The target is a GAF domain-containing protein from Ammoniphilus; GAF domains are small folds found in many signalling and regulatory proteins, where they often bind small molecules. The structures and the outcomes described here are all computed, and none has been measured.

Target sequence: MSMAADIVTLELIAAVHQVTEVDQTTYDHLVHRLQNQVAHFDWVGIYLLDSLNEYDLKASSGDQMPESIARKAILQVPITSSCEEVLGRITVTSKTAIAFDESDYTSLEALAYEIGKKVEQSLKNHQ

The binder is a nanobody, numbered here sequentially along its chain.

Starting design: QVQLVESGGGLVQAGGSLRLSCTASGYTFSLYVLAWYRQAPGKERELVAAISFTGRTYYADSVKGRFTISRDNTKNTVSLQMDSLKPEDTAVYYCNAKDVVSISPKLDDFWGQGTQVTVSS

The predicted pose of the binder on its target:
Amino acid sequence: MSMAADIVTLELIAAVHQVTEVDQTTYDHLVHRLQNQVAHFDWVGIYLLDSLNEYDLKASSGDQMPESIARKAILQVPITSSCEEVLGRITVTSKTAIAFDESDYTSLEALAYEIGKKVEQSLKNHQ
Amino acid sequence: QVQLVESGGGLVQAGGSLRLSCTASGYTFSLYVLAWYRQAPGKERELVAAISFTGRTYYADSVKGRFTISRDNTKNTVSLQMDSLKPEDTAVYYCNAKDVVSISPKLDDFWGQGTQVTVSS
């Protein structure tokens, strides 16, 4: 049964709050839950920036981001720090040409913001 | 090719105000995180204020309550209203735009040439 993105992301935000650091198991859980439970989320990837400002794929719900998809079939939000520095991104694609709605966007942005706080804290802890 | 042009800098007395503006050509700002940075001589460039592409704002502690960042996506403009200016605000101020929507493998960002703000005591 498909769930609304806002419900799924609220549950995932709670899960992110429960961990001290976001590790690979957490990234895998996030992408698979989003893809499995939101019907129009057909591929989900989470990327973090490396020291050269290149996006490094940390987890994905499938092997590859689908090729040759319509621009409106891609939803992307930045993962940002408390000072709005870009730390990474979440990318979602759909097999349909239906545009993502505002609830999809705001829900993913809220999740990305919470991930960003944990990533920022982890970076400070390991300096 | 994105070009950012700052304006509004100058010399002002402590306690005064300035409004900085930055306009982009070639691209729509609605797809960017926008920020103002500043750099005083001999110091590293530091973040002053940022505004996400959804409108969430951040301010450095040293300027909070005195500076206001805003964006106008229809005019491709980001502004920094600076009130209650202090001599320690003296710096070159830079506009920055980060593309957060493209699927590029690398974070693309763009910088203006800077505008001088000088606050005399």

The starting design sits across a strand-rich face of the target and the edge of a neighbouring helix. Its CDR3 does much of the work through its backbone: V100, V101 and S102 hydrogen-bond to the target's Q76, S104 to R89, P105 to the backbone of Y55, and L107 to the backbone of N53. Between these bonds, side chains fill gaps. I103 rests on the target's M65 and I74, L107 on L49, Y55 and V86, and K106 lies against the acidic E54. CDR2 faces the helix, where F53 and T54 meet the target's Y105, T54 also hydrogen-bonds to E109, and R56 forms salt bridges with E84 and E109 while lying against Y113. Framework L47 and CDR2 Y58 both cover C83, beside A50 on E84.

Trial 1 makes three replacements: S52G in CDR2, and I103L and P105S in CDR3. S52 only grazes the target's E84 and E109, I103 fills the space by M65 and I74, and P105 contributes its backbone bond to Y55. The new design is predicted to bind better than the start and becomes the working design, carrying G52, L103 and S105. L103 still sits on I74, and S105 keeps the backbone bond. Leucine is as greasy as isoleucine but differently branched, so it may fit this pocket a little better, though the trial cannot separate the three changes.

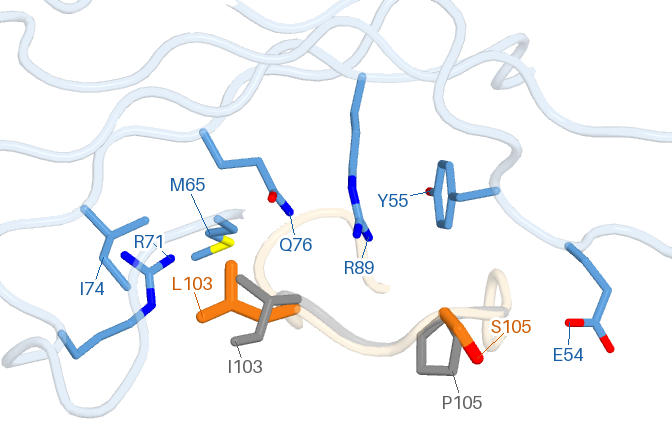
Trial 1, I103L and P105S, with the old side chains in gray, the new ones in orange and the target's residues, including Y55, I74 and Q76, in blue. These views use one predicted model apiece and draw its polar contacts as dashes; the description keeps to bonds found in a majority of the models.

Trial 2 pairs Y58K in CDR2 with S102R in CDR3. Y58 lays its ring on the target's C83, while S102 offers a backbone hydrogen bond to Q76. Predicted affinity falls sharply, and the working design stays as it was. The modelled interface is too uncertain to read new contacts from. One plausible cause is that lysine gives up the aromatic surface over C83, but the bulky, charged arginine may be equally to blame.

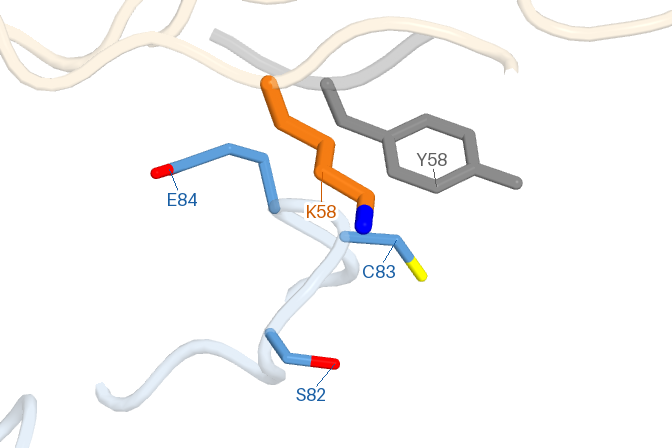
Trial 2, Y58K, beside the target's S82, C83 and E84.

Trial 3 changes three CDR3 residues: S104Q, S105G and L107I. In the working design, S104 and S105 hold the target's R89 and Y55 through backbone hydrogen bonds, and L107 combines a backbone bond to N53 with a greasy contact on L49, Y55 and V86. The calculation strongly disfavors the set, which is dropped. No reliable placement emerges for the new residues. Glycine's added flexibility could loosen a segment that relies on its backbone, but no single replacement can be held responsible.

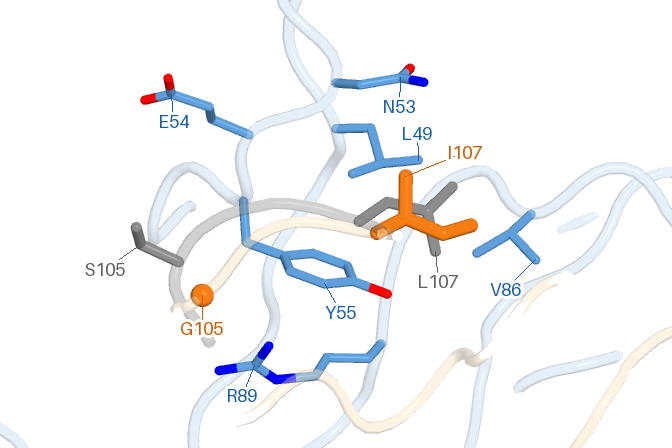
Trial 3, L107I and S105G, among the target's L49, N53, E54, Y55, V86 and R89.

Trial 4 joins L31F in CDR1 to S105N in CDR3. L31 has only a faint touch on the target's Y105, and S105 makes its backbone bond to Y55. Predicted affinity is essentially unchanged, so the replacements are not kept. F31 finds no lasting partner, while N105 preserves the bond to Y55. That fits a position where the backbone matters more than the side chain.

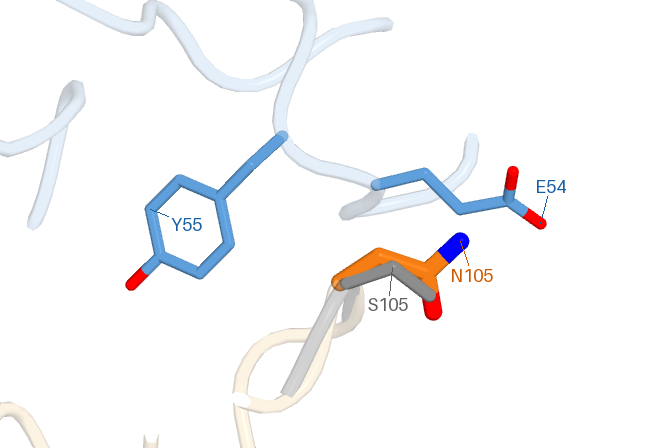
Trial 4, S105N, next to the target's E54 and Y55.

Trial 5 combines V33I in CDR1 with S105P in CDR3, the second restoring the starting residue. V33 rests on the target's E84; S105 again bonds to Y55 through its backbone. This pair is favored by the calculation and is carried forward, so the working design now has I33 and P105. I33 spreads light contacts over P78, T80, E84 and V86, and P105 retains the backbone bond, although K98 loses its contact with V86. The larger greasy side chain at 33 may cover more of the target's surface, but proline's stiffness could also contribute.

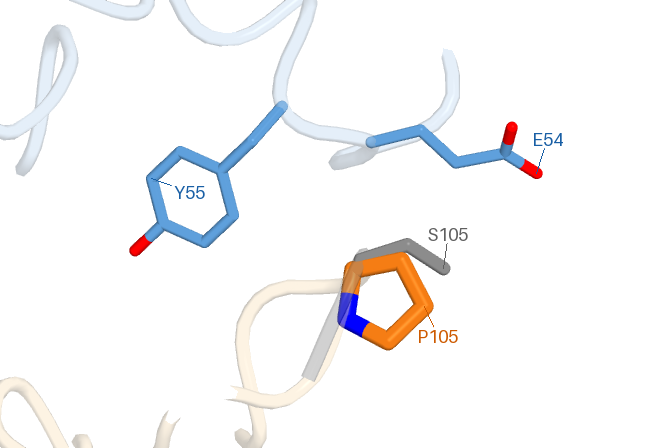
Trial 5, S105P, next to the target's E54 and Y55.

Trial 6 tests R56Y in CDR2 together with P105F in CDR3. R56 forms a salt bridge with the target's E109 and lies along Y113, while P105 supplies the backbone bond to Y55. The double variant is predicted to bind far more weakly and is set aside. Its contacts cannot be read with confidence. Tyrosine has no positive charge to answer E109, which probably costs something, though the bulky phenylalanine may also disturb CDR3.

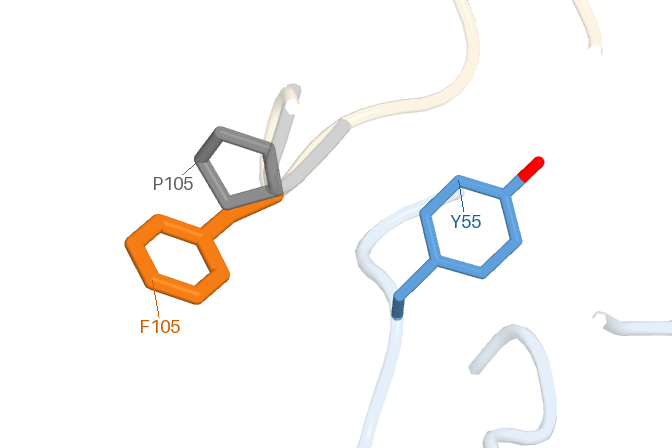
Trial 6, P105F, beside the target's Y55.

Trial 7 brings F53Y in CDR2, V100L in CDR3 and L107K in CDR3. F53 lies on the target's P78 and Y105, V100 also covers P78, and L107 fills the greasy patch of L49, Y55 and V86 while bonding to N53. Predicted affinity drops by a large margin, leaving the working design unchanged. The model settles on no clear arrangement. The likeliest contributor is lysine, whose charge is poorly suited to a greasy patch, yet the other two changes remain untested alone.

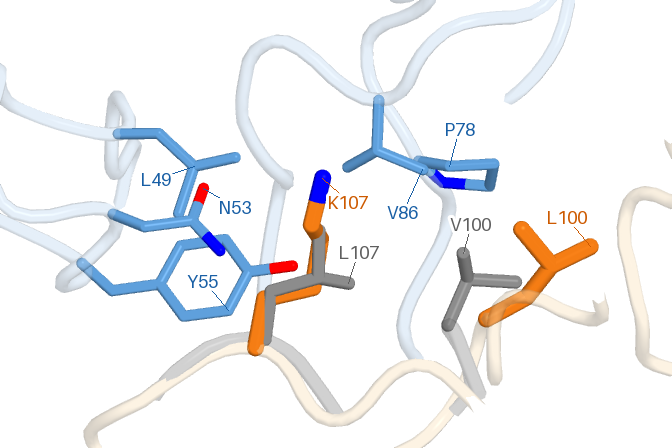
Trial 7, L107K and V100L, near the target's L49, N53, Y55, P78 and V86.

Trial 8 makes T28S and I33Y in CDR1, and L103I in CDR3. T28 has no steady contact, I33 lightly touches the target's P78, T80, E84 and V86, and L103 sits on I74. The trio is predicted to bind much worse and is not adopted. Y33 actually gains a hydrogen bond to E84 and firmer contact with P78 and T80, and I103 still meets I74, but framework L47 loses C83. The bulkier tyrosine may shift the nanobody slightly; the contacts alone do not account for so large a fall.

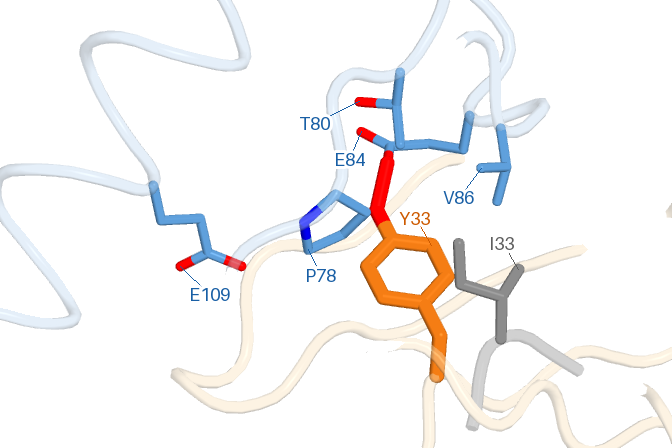
Trial 8, I33Y, among the target's P78, T80, E84, V86 and E109.

Trial 9 places S104Q and K106E side by side in CDR3. S104 gives its backbone bond to the target's R89, and K106 lies against E54. The calculation disfavors this pair heavily, and neither replacement is kept. The new contacts are unresolved. K106E puts a negative charge where a positive one faced the acidic E54, so repulsion is a reasonable suspicion, with S104Q a possible partner in the loss.

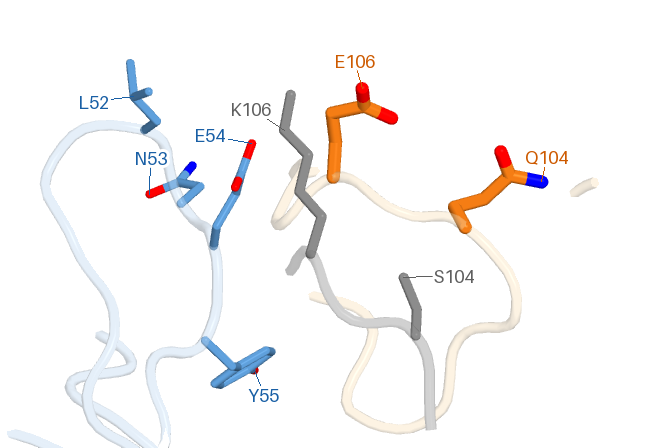
Trial 9, K106E and S104Q, laid onto the earlier design's pose beside the target's L52, N53, E54 and Y55.

Trial 10 consists of G52S, which restores the starting residue, and Y58F, both in CDR2. G52 barely reaches the target's E84, and Y58 covers C83. Predicted affinity hardly moves, and the working design keeps G52 and Y58. S52 still only brushes E84, and F58 still covers C83. Since phenylalanine differs from tyrosine only by the missing hydroxyl, the ring appears to be what counts here.

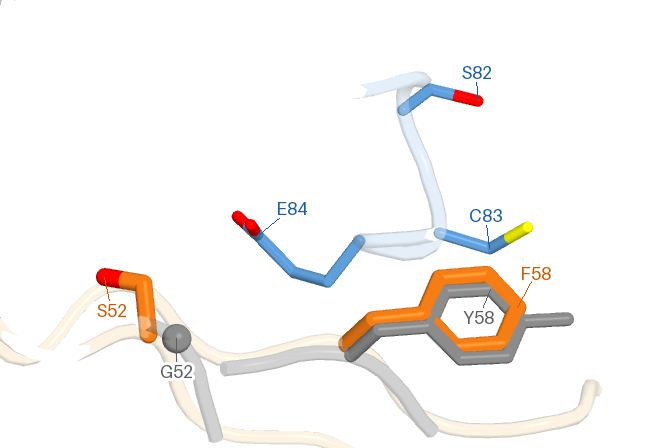
Trial 10, Y58F and G52S, beside the target's S82, C83 and E84.

Trial 11 sets F53L in CDR2 alongside D109I near the end of CDR3. F53 lies on the target's P78 and Y105, whereas D109 has no steady contact. The pair is predicted to bind more tightly, and L53 and I109 enter the working design. Oddly, L53 touches Y105 only lightly, and I109 just grazes N53. The contacts therefore do not explain the gain; removing a negative charge at 109 may help, but that is a guess.

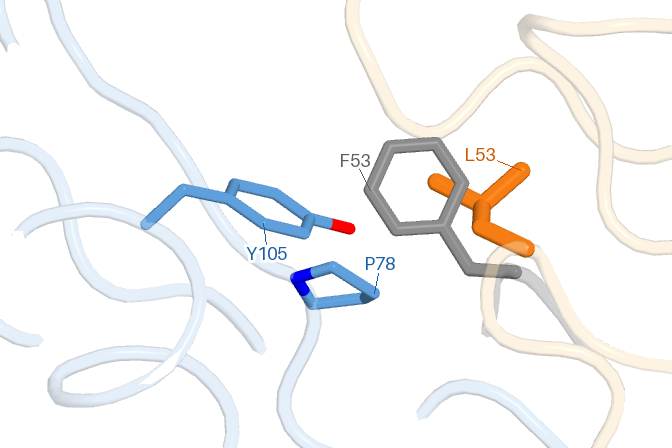
Trial 11, F53L, near the target's P78 and Y105.

Trial 12 exchanges T54S in CDR2 and V101L in CDR3. T54 sits against the target's E109, and V101 now directs its backbone hydrogen bond to R71. The result is level with the working design, which therefore stands. S54 makes a thinner contact with E109, and L101 merely skims R71 and Q76, its backbone bond gone. These small losses seem to be tolerated or offset, suggesting that neither contact is critical.

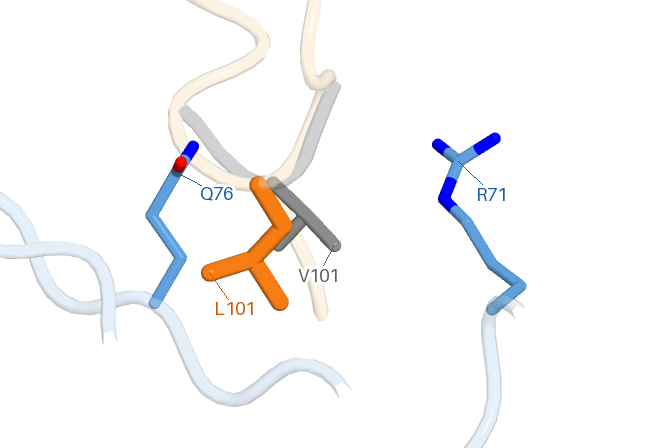
Trial 12, V101L, beside the target's R71 and Q76.

Trial 13 introduces P105V and L107W, both in CDR3. P105 holds the target's Y55 by its backbone, and L107 fills the patch of L49, Y55 and V86 while bonding to N53. Predicted affinity falls steeply, and the change is rejected. No dependable contacts can be assigned. Tryptophan is greasy but much larger than leucine, so it may simply not fit, although P105V is not cleared of blame.

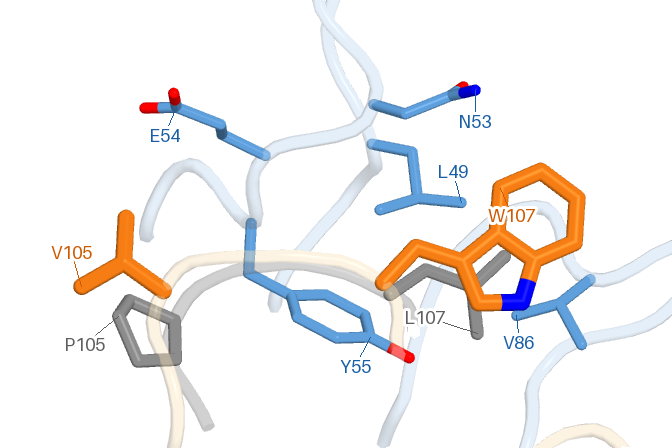
Trial 13, L107W and P105V, among the target's L49, N53, E54, Y55 and V86.

Trial 14 unites R56L in CDR2 and L103F in CDR3. R56 has its salt bridge to the target's E109 and its contact with Y113; L103 rests on I74. The variant is predicted to bind far worse, so R56 and L103 remain. L56 only skims E84 and Y113, and T54 also loses E109, while F103 extends over I74, R89 and T91. Losing the charge pairing is the simplest explanation, and the wider reach of F103 evidently does not make up for it.

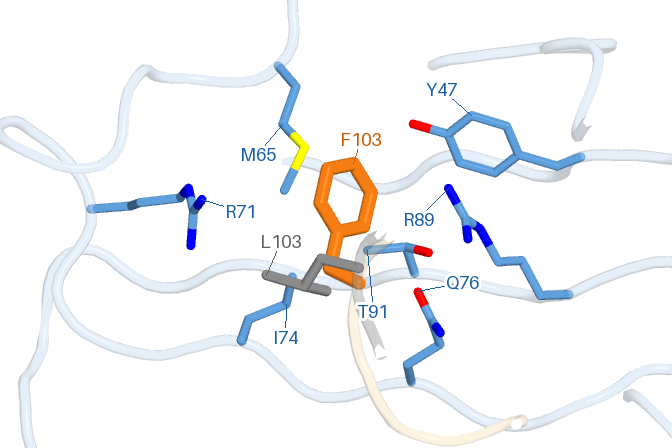
Trial 14, L103F, near the target's Y47, M65, R71, I74, Q76, R89 and T91.

Trial 15 tries I33H in CDR1 with T54Y in CDR2. I33 now sits on the target's P78, and T54 on E109. Predicted affinity falls far below that of the working design, which is retained. Yet H33 gains a hydrogen bond to E84, Y54 covers E102, Y105 and T106, and R56 adds a salt bridge to E84. The contact picture does not explain the loss; the swap of a greasy residue for a polar one at 33 may be part of it.

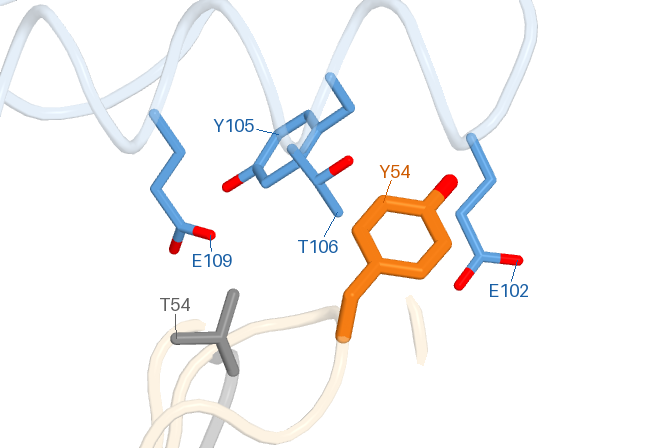
Trial 15, T54Y, beside the target's E102, Y105, T106 and E109.

Trial 16 shortens two CDR3 side chains with V100S and L107V. V100 covers the target's P78 and hydrogen-bonds to Q76 through its backbone; L107 fills its patch and bonds to N53. The pair is strongly disfavored by the calculation, and the working design holds. V107 keeps every listed contact, and S100 stays on P78 but loses the bond to Q76, while S102 gains one to R89. Reduced greasy surface at both positions is a likely factor.

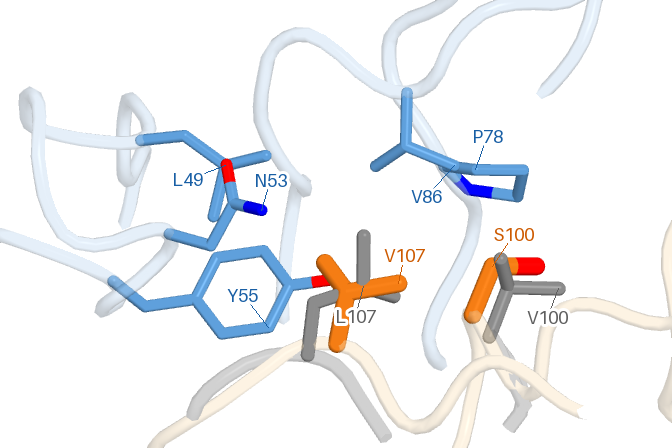
Trial 16, L107V and V100S, among the target's L49, N53, Y55, P78 and V86.

The best design overall is thus the one from trial 11. It differs from the start by V33I, S52G, F53L, I103L and D109I, and is predicted to bind far more tightly than the start.

Final design: QVQLVESGGGLVQAGGSLRLSCTASGYTFSLYILAWYRQAPGKERELVAAIGLTGRTYYADSVKGRFTISRDNTKNTVSLQMDSLKPEDTAVYYCNAKDVVSLSPKLDIFWGQGTQVTVSS

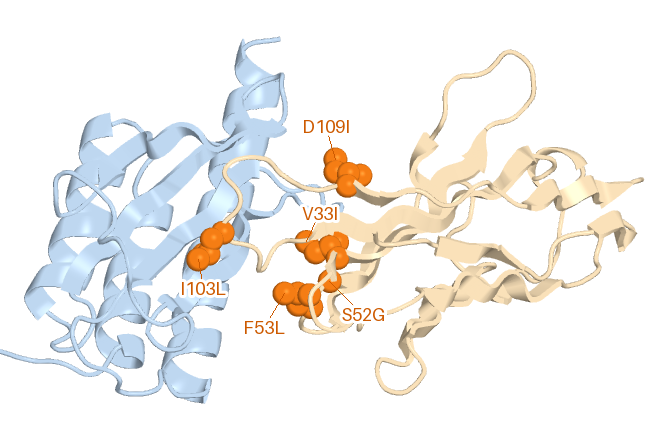
The whole final complex, with the target in pale blue, the binder in pale orange and the side chains that differ from the start as orange spheres.

What the predictions favor is a CDR3 that lies along the target's strands and holds them through its backbone, with well-fitted greasy side chains between the bonds. Position 107 looks the most demanding: isoleucine, lysine, tryptophan and valine each appear in a heavily weakened design, always with company, so leucine is the safe choice against L49, Y55 and V86. Leucine also serves best at 103, over I74, and valine at 100, over P78, though their alternatives too were tested only in combination. Position 105 accepts proline, serine or asparagine, all of which keep the backbone bond to Y55; glycine, phenylalanine and valine occur only in failed combinations.

The target's acidic residues ask for positive charge: arginine at 56 for E109, and probably lysine at 106 for E54. Position 58 needs an aromatic ring over C83, with tyrosine and phenylalanine about equal. At 33 a medium-sized greasy residue, isoleucine, is preferred to tyrosine or histidine, even though both of those gain a hydrogen bond to E84. Positions 52 and 101 are forgiving, as is 54 toward serine. The things to avoid are charge in the greasy patch, acid facing E54, and oversized side chains in tight places. An added contact is no guarantee of stronger predicted binding.